Designing a minibinder for the Acidiphilium LprI N-terminal domain

The target is the lysozyme inhibitor LprI N-terminal domain-containing protein from Acidiphilium.

Target sequence: MLHRAVFVAGAALAAMPGLLGGTGQACHPPPMIVARPNRREIAFLKGTQPLLDLEWWAVEALRCRFRTARWQAAIEERIAHESADAAKLLWPGDGKRQEQALSIFTAAQAEARREAEFASRLQCAALLSTGKLGELDHIAKAGGW

Starting binder sequence: MARGYDDDDFSADEIEELLRIAAEISSRLESGADVSASEVIFYLMVLFLFGGFDDDDARSIWRRWRRRRR

A model of the two together, with the target as the first chain:
Amino acid sequence: MLHRAVFVAGAALAAMPGLLGGTGQACHPPPMIVARPNRREIAFLKGTQPLLDLEWWAVEALRCRFRTARWQAAIEERIAHESADAAKLLWPGDGKRQEQALSIFTAAQAEARREAEFASRLQCAALLSTGKLGELDHIAKAGGW
Amino acid sequence: MARGYDDDDFSADEIEELLRIAAEISSRLESGADVSASEVIFYLMVLFLFGGFDDDDARSIWRRWRRRRR
Repeated sequence: MLHRAVFVAGAALAAMPGLLGGTGQACHPPPMIVARPNRREIAFLKGTQPLLDLEWWAVEALRCRFRTARWQAAIEERIAHESADAAKLLWPGDGKRQEQALSIFTAAQAEARREAEFASRLQCAALLSTGKLGELDHIAKAGGW
Repeated sequence: MARGYDDDDFSADEIEELLRIAAEISSRLESGADVSASEVIFYLMVLFLFGGFDDDDARSIWRRWRRRRR
């Protein structure tokens, strides 16, 4: 489930003990990083969710041997392009925040990839019957968006 | 309020511009006019920020858009 991958990314933000355990600090800088995700970070994760679905189905197609690793790589290149554009829209001119958001997305993408590797024969059959392969073929070709 | 660029706050002008762009994209989605993937993603982000969307709504919008690109 792609929400588990998003939850892992969110847990990584919540699992920054340095922010929670800022004990013993004698200097006076306020914490500049808030543990909770802000509205832009939440919007980024939600708006890019469809790209994680595409990653999932592309890995299933490879696992089921319906398509090749080169085809999957082409789709992943498009996913990387679109996720980078989404980050630029929310953090224009702020490469550091863009990179932070993309790191979270990339972690979620890796989790989706790892889970989709275990596609069952029923999931393979569903991939054929729902037309997902045709949709992904369109994305894999240059200029297909 | 001593909030900087990193805060969640949006100015009224920012909100108006985001909503204007989203409405234009929505009009094109409804009419079947051409909409890029980046524009759909932008539309989804604006809906989440201001429209109370959920994941099923987002997937429905994306799926409709993809089906129309044939």

Every structure and outcome here comes from a model's prediction, and none from an experiment.

1. Assume D8S+R59M+W65Y is introduced into the binder. Is binding predicted to drop? Yes, and the parent sequence stays. In the parent, Asp8 in helix 1 hydrogen-bonds to the backbone of target Arg39, while in helix 4 Arg59 forms a salt bridge with target Asp53 and Trp65 has no lasting contact. Methionine cannot pair with an acid, which may matter, but the variant cannot be placed reliably on the target.

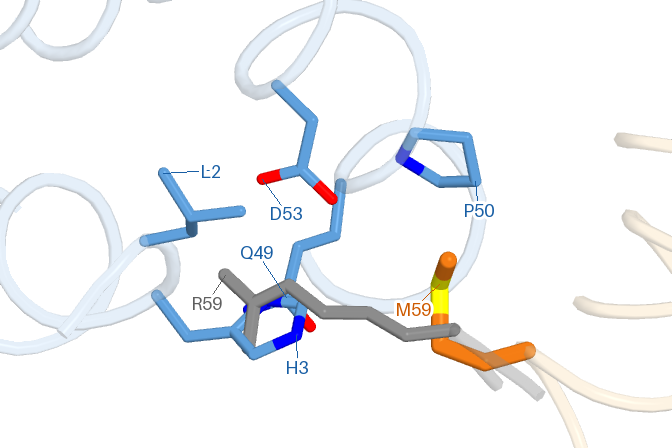
R59M near target Gln49, Pro50 and Asp53, with the old side chain gray, the new one orange and the target's residues blue. Here and below, any dashes link polar atoms that lie close in one sampled model; the discussion ignores those that don't recur across predictions.

2. What is the call on D6E+D55E+W62Y: keep, cut or indifferent? Cut, as predicted binding worsens. The parent's Asp6 in helix 1 is free of the target. In helix 4, Asp55 pairs with target Lys46, and Trp62 lies against target Pro50 and Trp145. Tyrosine's smaller ring may cover that pair less well, although the modelled complex is too uncertain to show it.

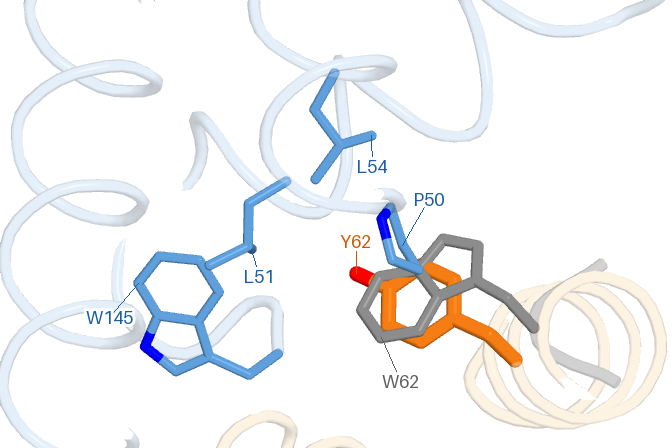
W62Y with target Pro50, Leu51, Leu54 and Trp145.

3. Should we expect L18Y to leave binding intact, or change it? Change it, greatly for the better in the prediction, and the variant becomes the parent sequence. Leu18 in helix 2 has no regular partner. Tyrosine reaches farther and adds a hydroxyl: it rests against target Leu90 and hydrogen-bonds to both that residue's backbone and target Arg40. Binder Asp9 also gains a backbone hydrogen bond with Arg40. A ring with a polar tip appears well suited to this partly greasy, partly polar spot.

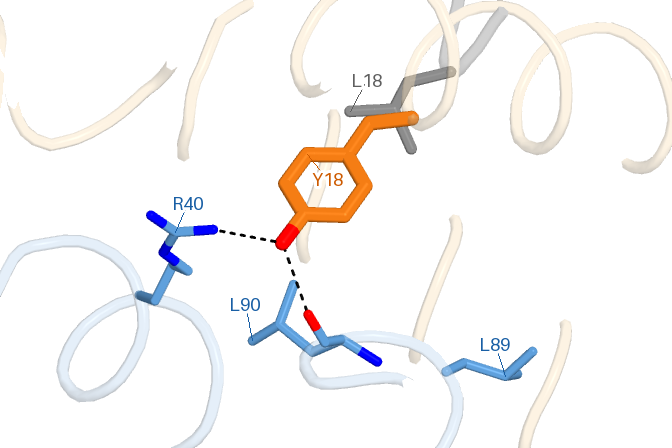
L18Y with target Arg40, Leu89 and Leu90.

4. Is the F42L+M45S+L49Q variant likely to gain or lose affinity? It is predicted to lose a great deal, and is dropped. These helix 3 positions form a hydrophobic face, with Phe42 against target Leu89 and Leu90, Met45 among target Ala43, Phe44, Ala86 and Leu90, and Leu49 against target Arg39 and Ala43. The variant docks differently: Leu42 meets target Lys46 and Gln49, binder Gln49 meets target Pro37, and Ser45 only grazes the surface. Smaller or more polar side chains probably cannot hold the original site.

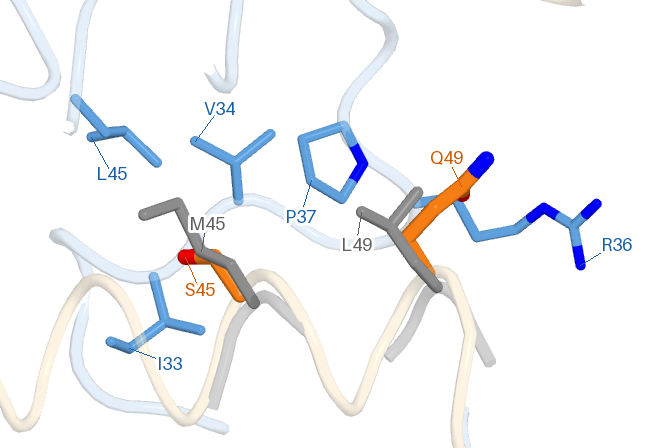
M45S and L49Q near target Ile33, Val34, Pro37 and Leu45, with the old binder laid onto the new pose.

5. Suppose we make E14K+I41L+L44V. Does predicted binding fall? Yes, steeply, so the parent sequence stands. Its Glu14 in helix 2 forms a salt bridge with target Arg40. In helix 3, Ile41 nestles among target Gly47, Thr48, Leu51 and Ala86, while Leu44 only skims the target. Lysine would put like charges together, and leucine's different branching might fit poorly, but no trustworthy pose emerges to test either idea.

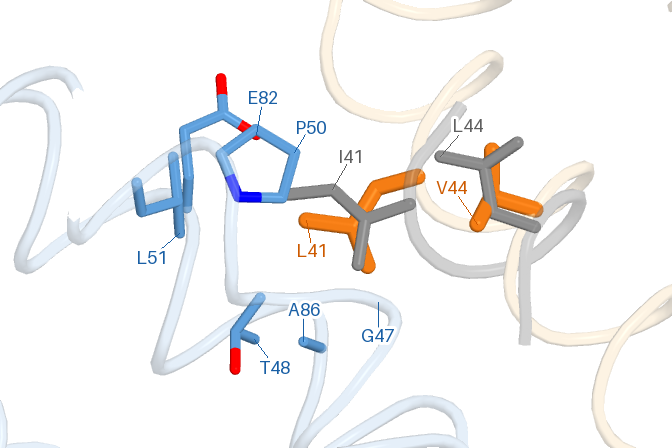
I41L and L44V with target Gly47, Thr48, Pro50, Leu51 and Ala86.

6. Is Y18L+G52D one to keep, cut or shrug at? Cut, because modelled binding is much worse. Leucine at binder position 18 gives up the tyrosine's hold on target Arg40 and Leu90, and binder Ser38 loses touch with target Ala86. Loop position 52 stays clear of the target as glycine or aspartate. Losing the tyrosine is the likelier cause, given its effect alone in variant 3.

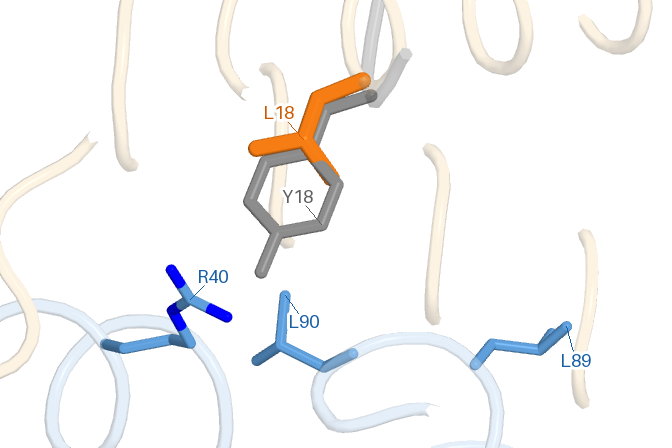
Y18L with target Arg40, Leu89 and Leu90.

7. Would G4R+M45I preserve binding or alter it? It improves predicted binding, and both replacements enter the parent sequence. Arg4 in helix 1 forms a salt bridge with target Glu41, where glycine offered nothing. Ile45 keeps methionine's hydrophobic contacts with target Ala43, Phe44 and Leu90, though not Ala86. Binder Ile41 loses target Gly47, and binder Asp55 loses its salt bridge to target Lys46. The new charge pair or the less flexible isoleucine could account for the gain.

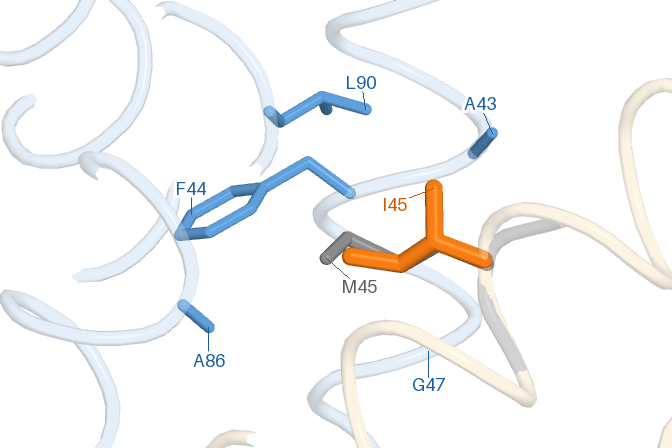
M45I with target Ala43, Phe44, Gly47, Ala86 and Leu90.

8. Does R4G+Y18L stand to gain affinity or lose it? It is expected to lose affinity and is set aside. Gly4 cannot pair with target Glu41, and Leu18 merely brushes target Leu90, without the tyrosine's hydrogen bonds. Binder Leu44 and Ile45 pick up target Pro50 and Gly47, respectively, which apparently does not compensate.

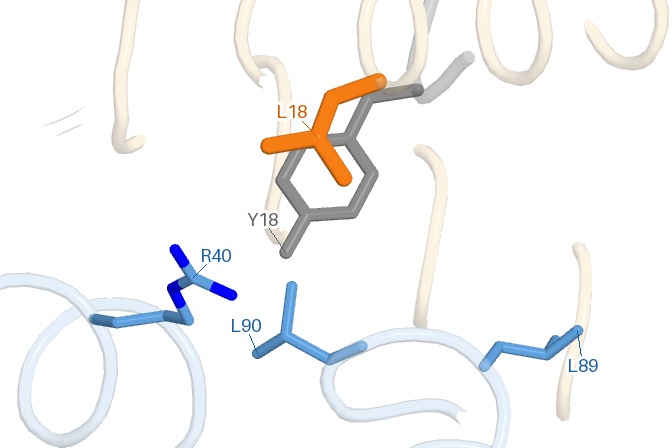
Y18L beside target Arg40, Leu89 and Leu90.

9. With F10W+E14S in place, is binding predicted to drop? Yes, by a wide margin, and neither is kept. Tryptophan at loop position 10 leans on target Arg40 as phenylalanine does, but Ser14 abandons the salt bridge to it. Binder Tyr18 also loses its hydrogen bond to Arg40, and binder Ser38 stops resting against target Glu82 and Asp85. The acid may help hold the arginine in place, though the larger ring could also be disruptive.

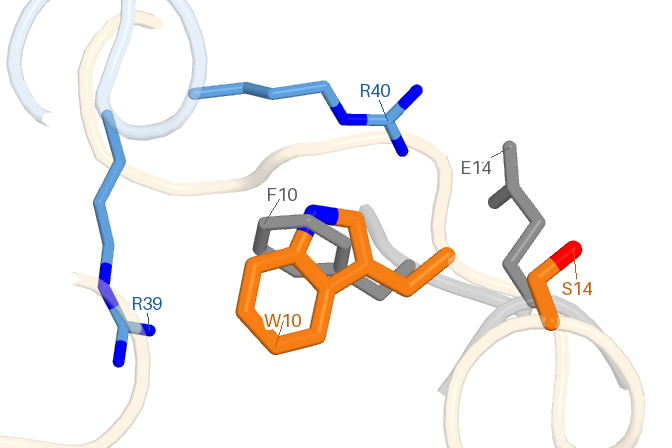
F10W and E14S with target Arg39 and Arg40.

10. Keep, cut or indifferent on R4Y+S38Y? Cut, since computed binding deteriorates sharply. Tyr4 lacks the charge to pair with target Glu41. The parent's Ser38 in helix 3 sits close to target Glu82, Asp85 and Ala86, with a backbone hydrogen bond to Glu82. There may be no room for a ring, although the variant has no dependable placement to confirm a clash.

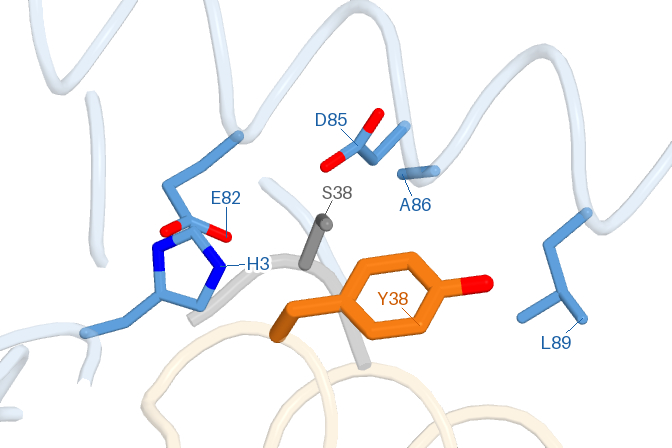
S38Y with target Glu82, Asp85, Ala86 and Leu89.

11. Should R4G+Y18A+F48A leave binding as it is, or change it? The prediction is a large change for the worse, so the parent sequence remains. Gly4 loses the bridge to target Glu41, and Ala18 reaches neither target Arg40 nor Leu90. In helix 3, Phe48 covers target Lys46 and Gly47, whereas Ala48 touches Ala43 and Lys46. The loss exceeds that of variant 8, suggesting that trimming position 18, position 48 or both to alanine carries a further cost.

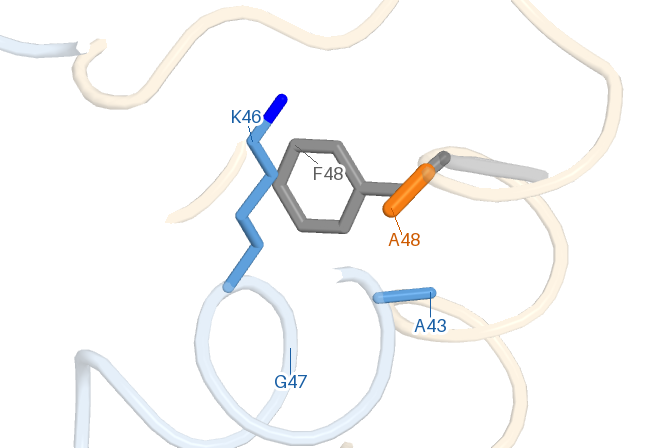
F48A with target Ala43, Lys46 and Gly47.

12. Is affinity likely to rise or fall with F42K+D54E+R59N? It is predicted to fall heavily, and the variant is discarded. Lys42 keeps target Leu89 but loses Leu90, and Asn59 gives up the salt bridge to target Asp53. Loop position 54 makes no contact either way. The binder shifts, with its Tyr18 sliding from target Leu90 to Leu89. A charge on the hydrophobic face and a missing salt bridge are both plausible causes.

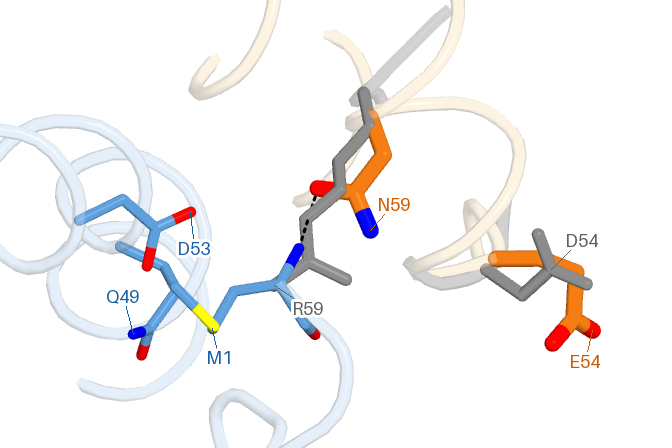
R59N and D54E near target Met1, Gln49 and Asp53.

13. Assume E14A+F42E+D54S is introduced. Is binding expected to weaken? Yes, greatly, and nothing carries forward. Ala14 cannot pair with target Arg40, Glu42 retains only Leu89 of the target's two leucines, and Ser54 stays out of contact. The binder shifts again, and its Tyr18 lets go of target Arg40 and Leu90. Position 42 seems to suit neither charge, though neither is tested alone.

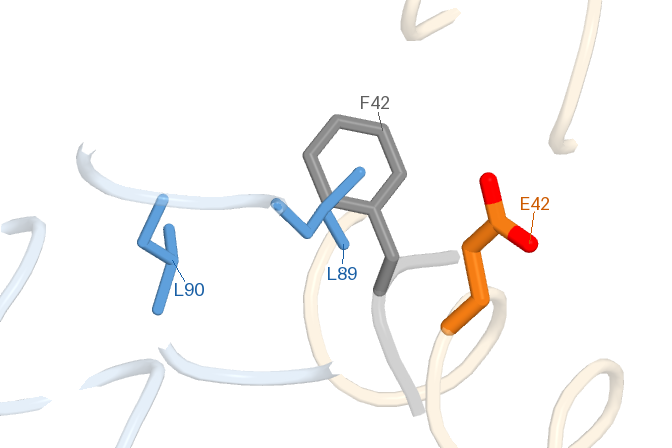
F42E with target Leu89 and Leu90.

14. What is the verdict on E17R+F48I+R69Q: keep, cut or indifferent? Keep, as predicted binding improves, making this the parent sequence. Glu17 in helix 2 has no steady partner, but the longer arginine hydrogen-bonds to the backbone of target Leu89 and lies against target Pro92. Ile48 stays on target Lys46 and trades Gly47 for Ala43. Gln69 in helix 4 loses arginine's hydrogen bond to the backbone of target Trp145 and hardly reaches that residue. Arg17 is a plausible source of the gain, but the replacements are not separated.

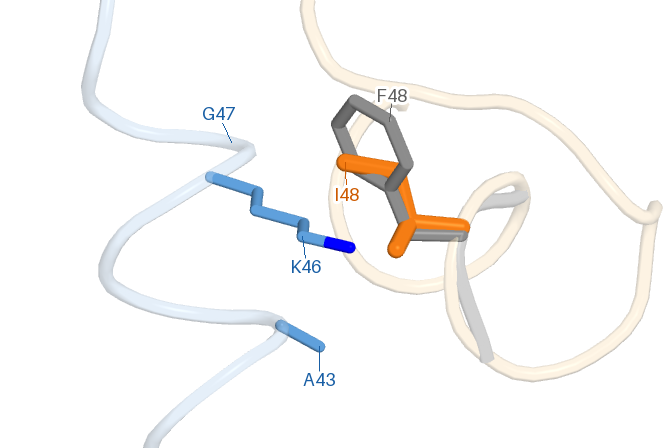
F48I with target Ala43, Lys46 and Gly47.

15. Should we expect Q69M to change binding or leave it intact? Predicted binding stays about the same, so Gln69 remains. Methionine settles against target Trp145, which glutamine only grazes. Such contact suits an aromatic ring chemically, yet here it brings no evident benefit.

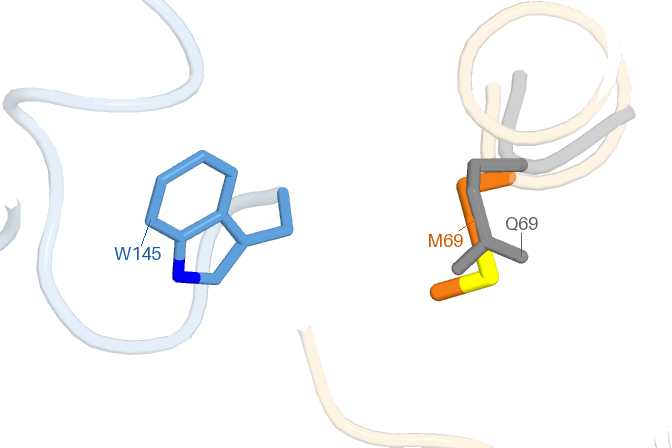
Q69M with target Trp145.

16. Is M1I likely to gain or lose affinity? Neither, according to the prediction, and the parent sequence is unchanged. The binder's first residue lies in a loop and does not engage the target as methionine or isoleucine, which fits the flat result.

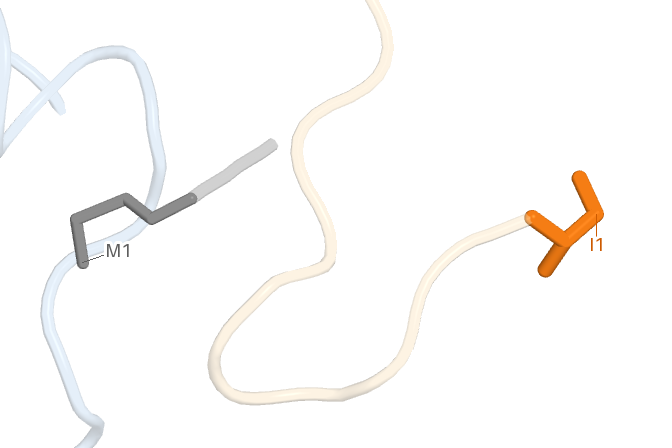
M1I, with the old binder laid onto the new pose and no target residue close enough to draw.

17. If D9R+R70H is introduced, does predicted binding drop? Yes, severely, and both are rejected. The parent's Asp9 in helix 1 has a backbone hydrogen bond with target Arg40, and its terminal Arg70 hydrogen-bonds to target His138 and the backbone of Trp145. Neither new residue holds a contact. The binder moves, and its Trp62 and Arg66 come off target Trp145. Arg9 may be repelled by Arg40, and histidine may be too short to anchor the tail.

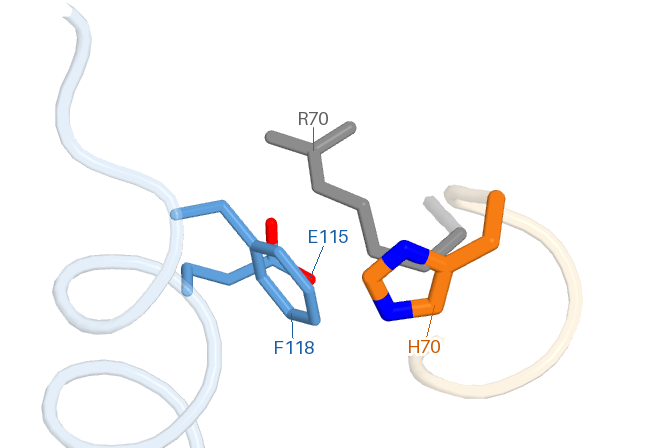
R70H near target Glu115 and Phe118, with the old binder laid onto the new pose.

18. Do we keep G51S, cut it or call it indifferent? Indifferent, because modelled binding is essentially flat, and Gly51 stays. This position, in the binder's loop between helices 3 and 4, does not engage the target with either residue, and the loop appears to tolerate a small side chain.

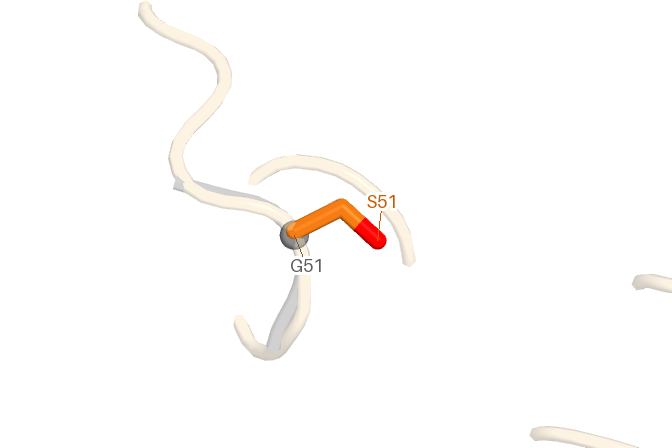
G51S, with no target residue near enough to be drawn.

19. Would S38N+R59N leave binding intact or change it? It makes predicted binding far worse and is not adopted. Asn38 adds a hydrogen bond to target Asp85 but loses Ala86. Asn59 gives up arginine's hydrogen bond to target Gln49 and salt bridge to Asp53. Binder Arg17 also loses target Leu89 and Pro92, and binder Tyr18 moves its backbone-directed hydrogen bond from target Leu90 to Leu89. One added hydrogen bond seems poor compensation for these disturbances.

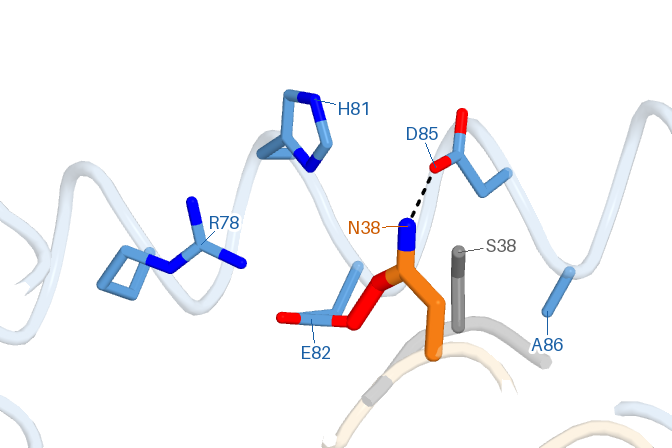
S38N with target His81, Glu82, Asp85 and Ala86.

The best design is variant 14, which carries G4R+E17R+L18Y+M45I+F48I+R69Q. It has a confidently modelled interface and is predicted to bind far better than the starting design.

Final binder sequence: MARRYDDDDFSADEIERYLRIAAEISSRLESGADVSASEVIFYLIVLILFGGFDDDDARSIWRRWRRRQR

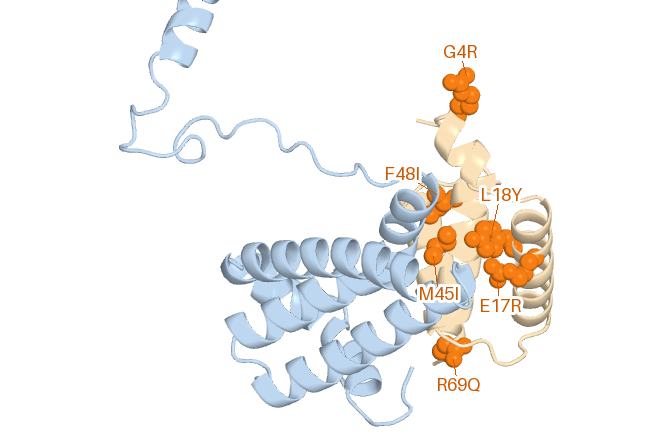
The whole final complex, with the target pale blue, the binder pale orange and the side chains that differ from the start as orange spheres.

What does this target want from a binder? The predictions favor a hydrophobic face on helix 3, with Ile41, Phe42, Ile45, Ile48 and Leu49 covering the target surface around Ala43, Phe44, Leu51, Ala86, Leu89 and Leu90. Beside that face, small Ser38 fits against target Glu82, Asp85 and Ala86.

On helix 2 they favor Tyr18, the only replacement shown to help on its own, linking target Arg40 and Leu90. Binder Asp9, Phe10 and Glu14 also surround Arg40, and binder Arg17 reaches the backbone of target Leu89. At the binder's far end, they favor Arg59 opposite target Asp53, Trp62 against target Pro50 and Trp145, Arg66 opposite target Glu135, and Arg70 at target His138 and Trp145. Binder Arg4 arrives with a gain, but its salt bridge does not persist in the final model.

The predictions disfavor polar or charged residues on the hydrophobic face, larger side chains at binder position 38, and removal of Tyr18, the acids near target Arg40, or the binder's Arg59 and Arg70. Most of these warnings rest on combined replacements, so each is an inference. Binder positions 1, 51 and 69 appear tolerant of the replacements tried.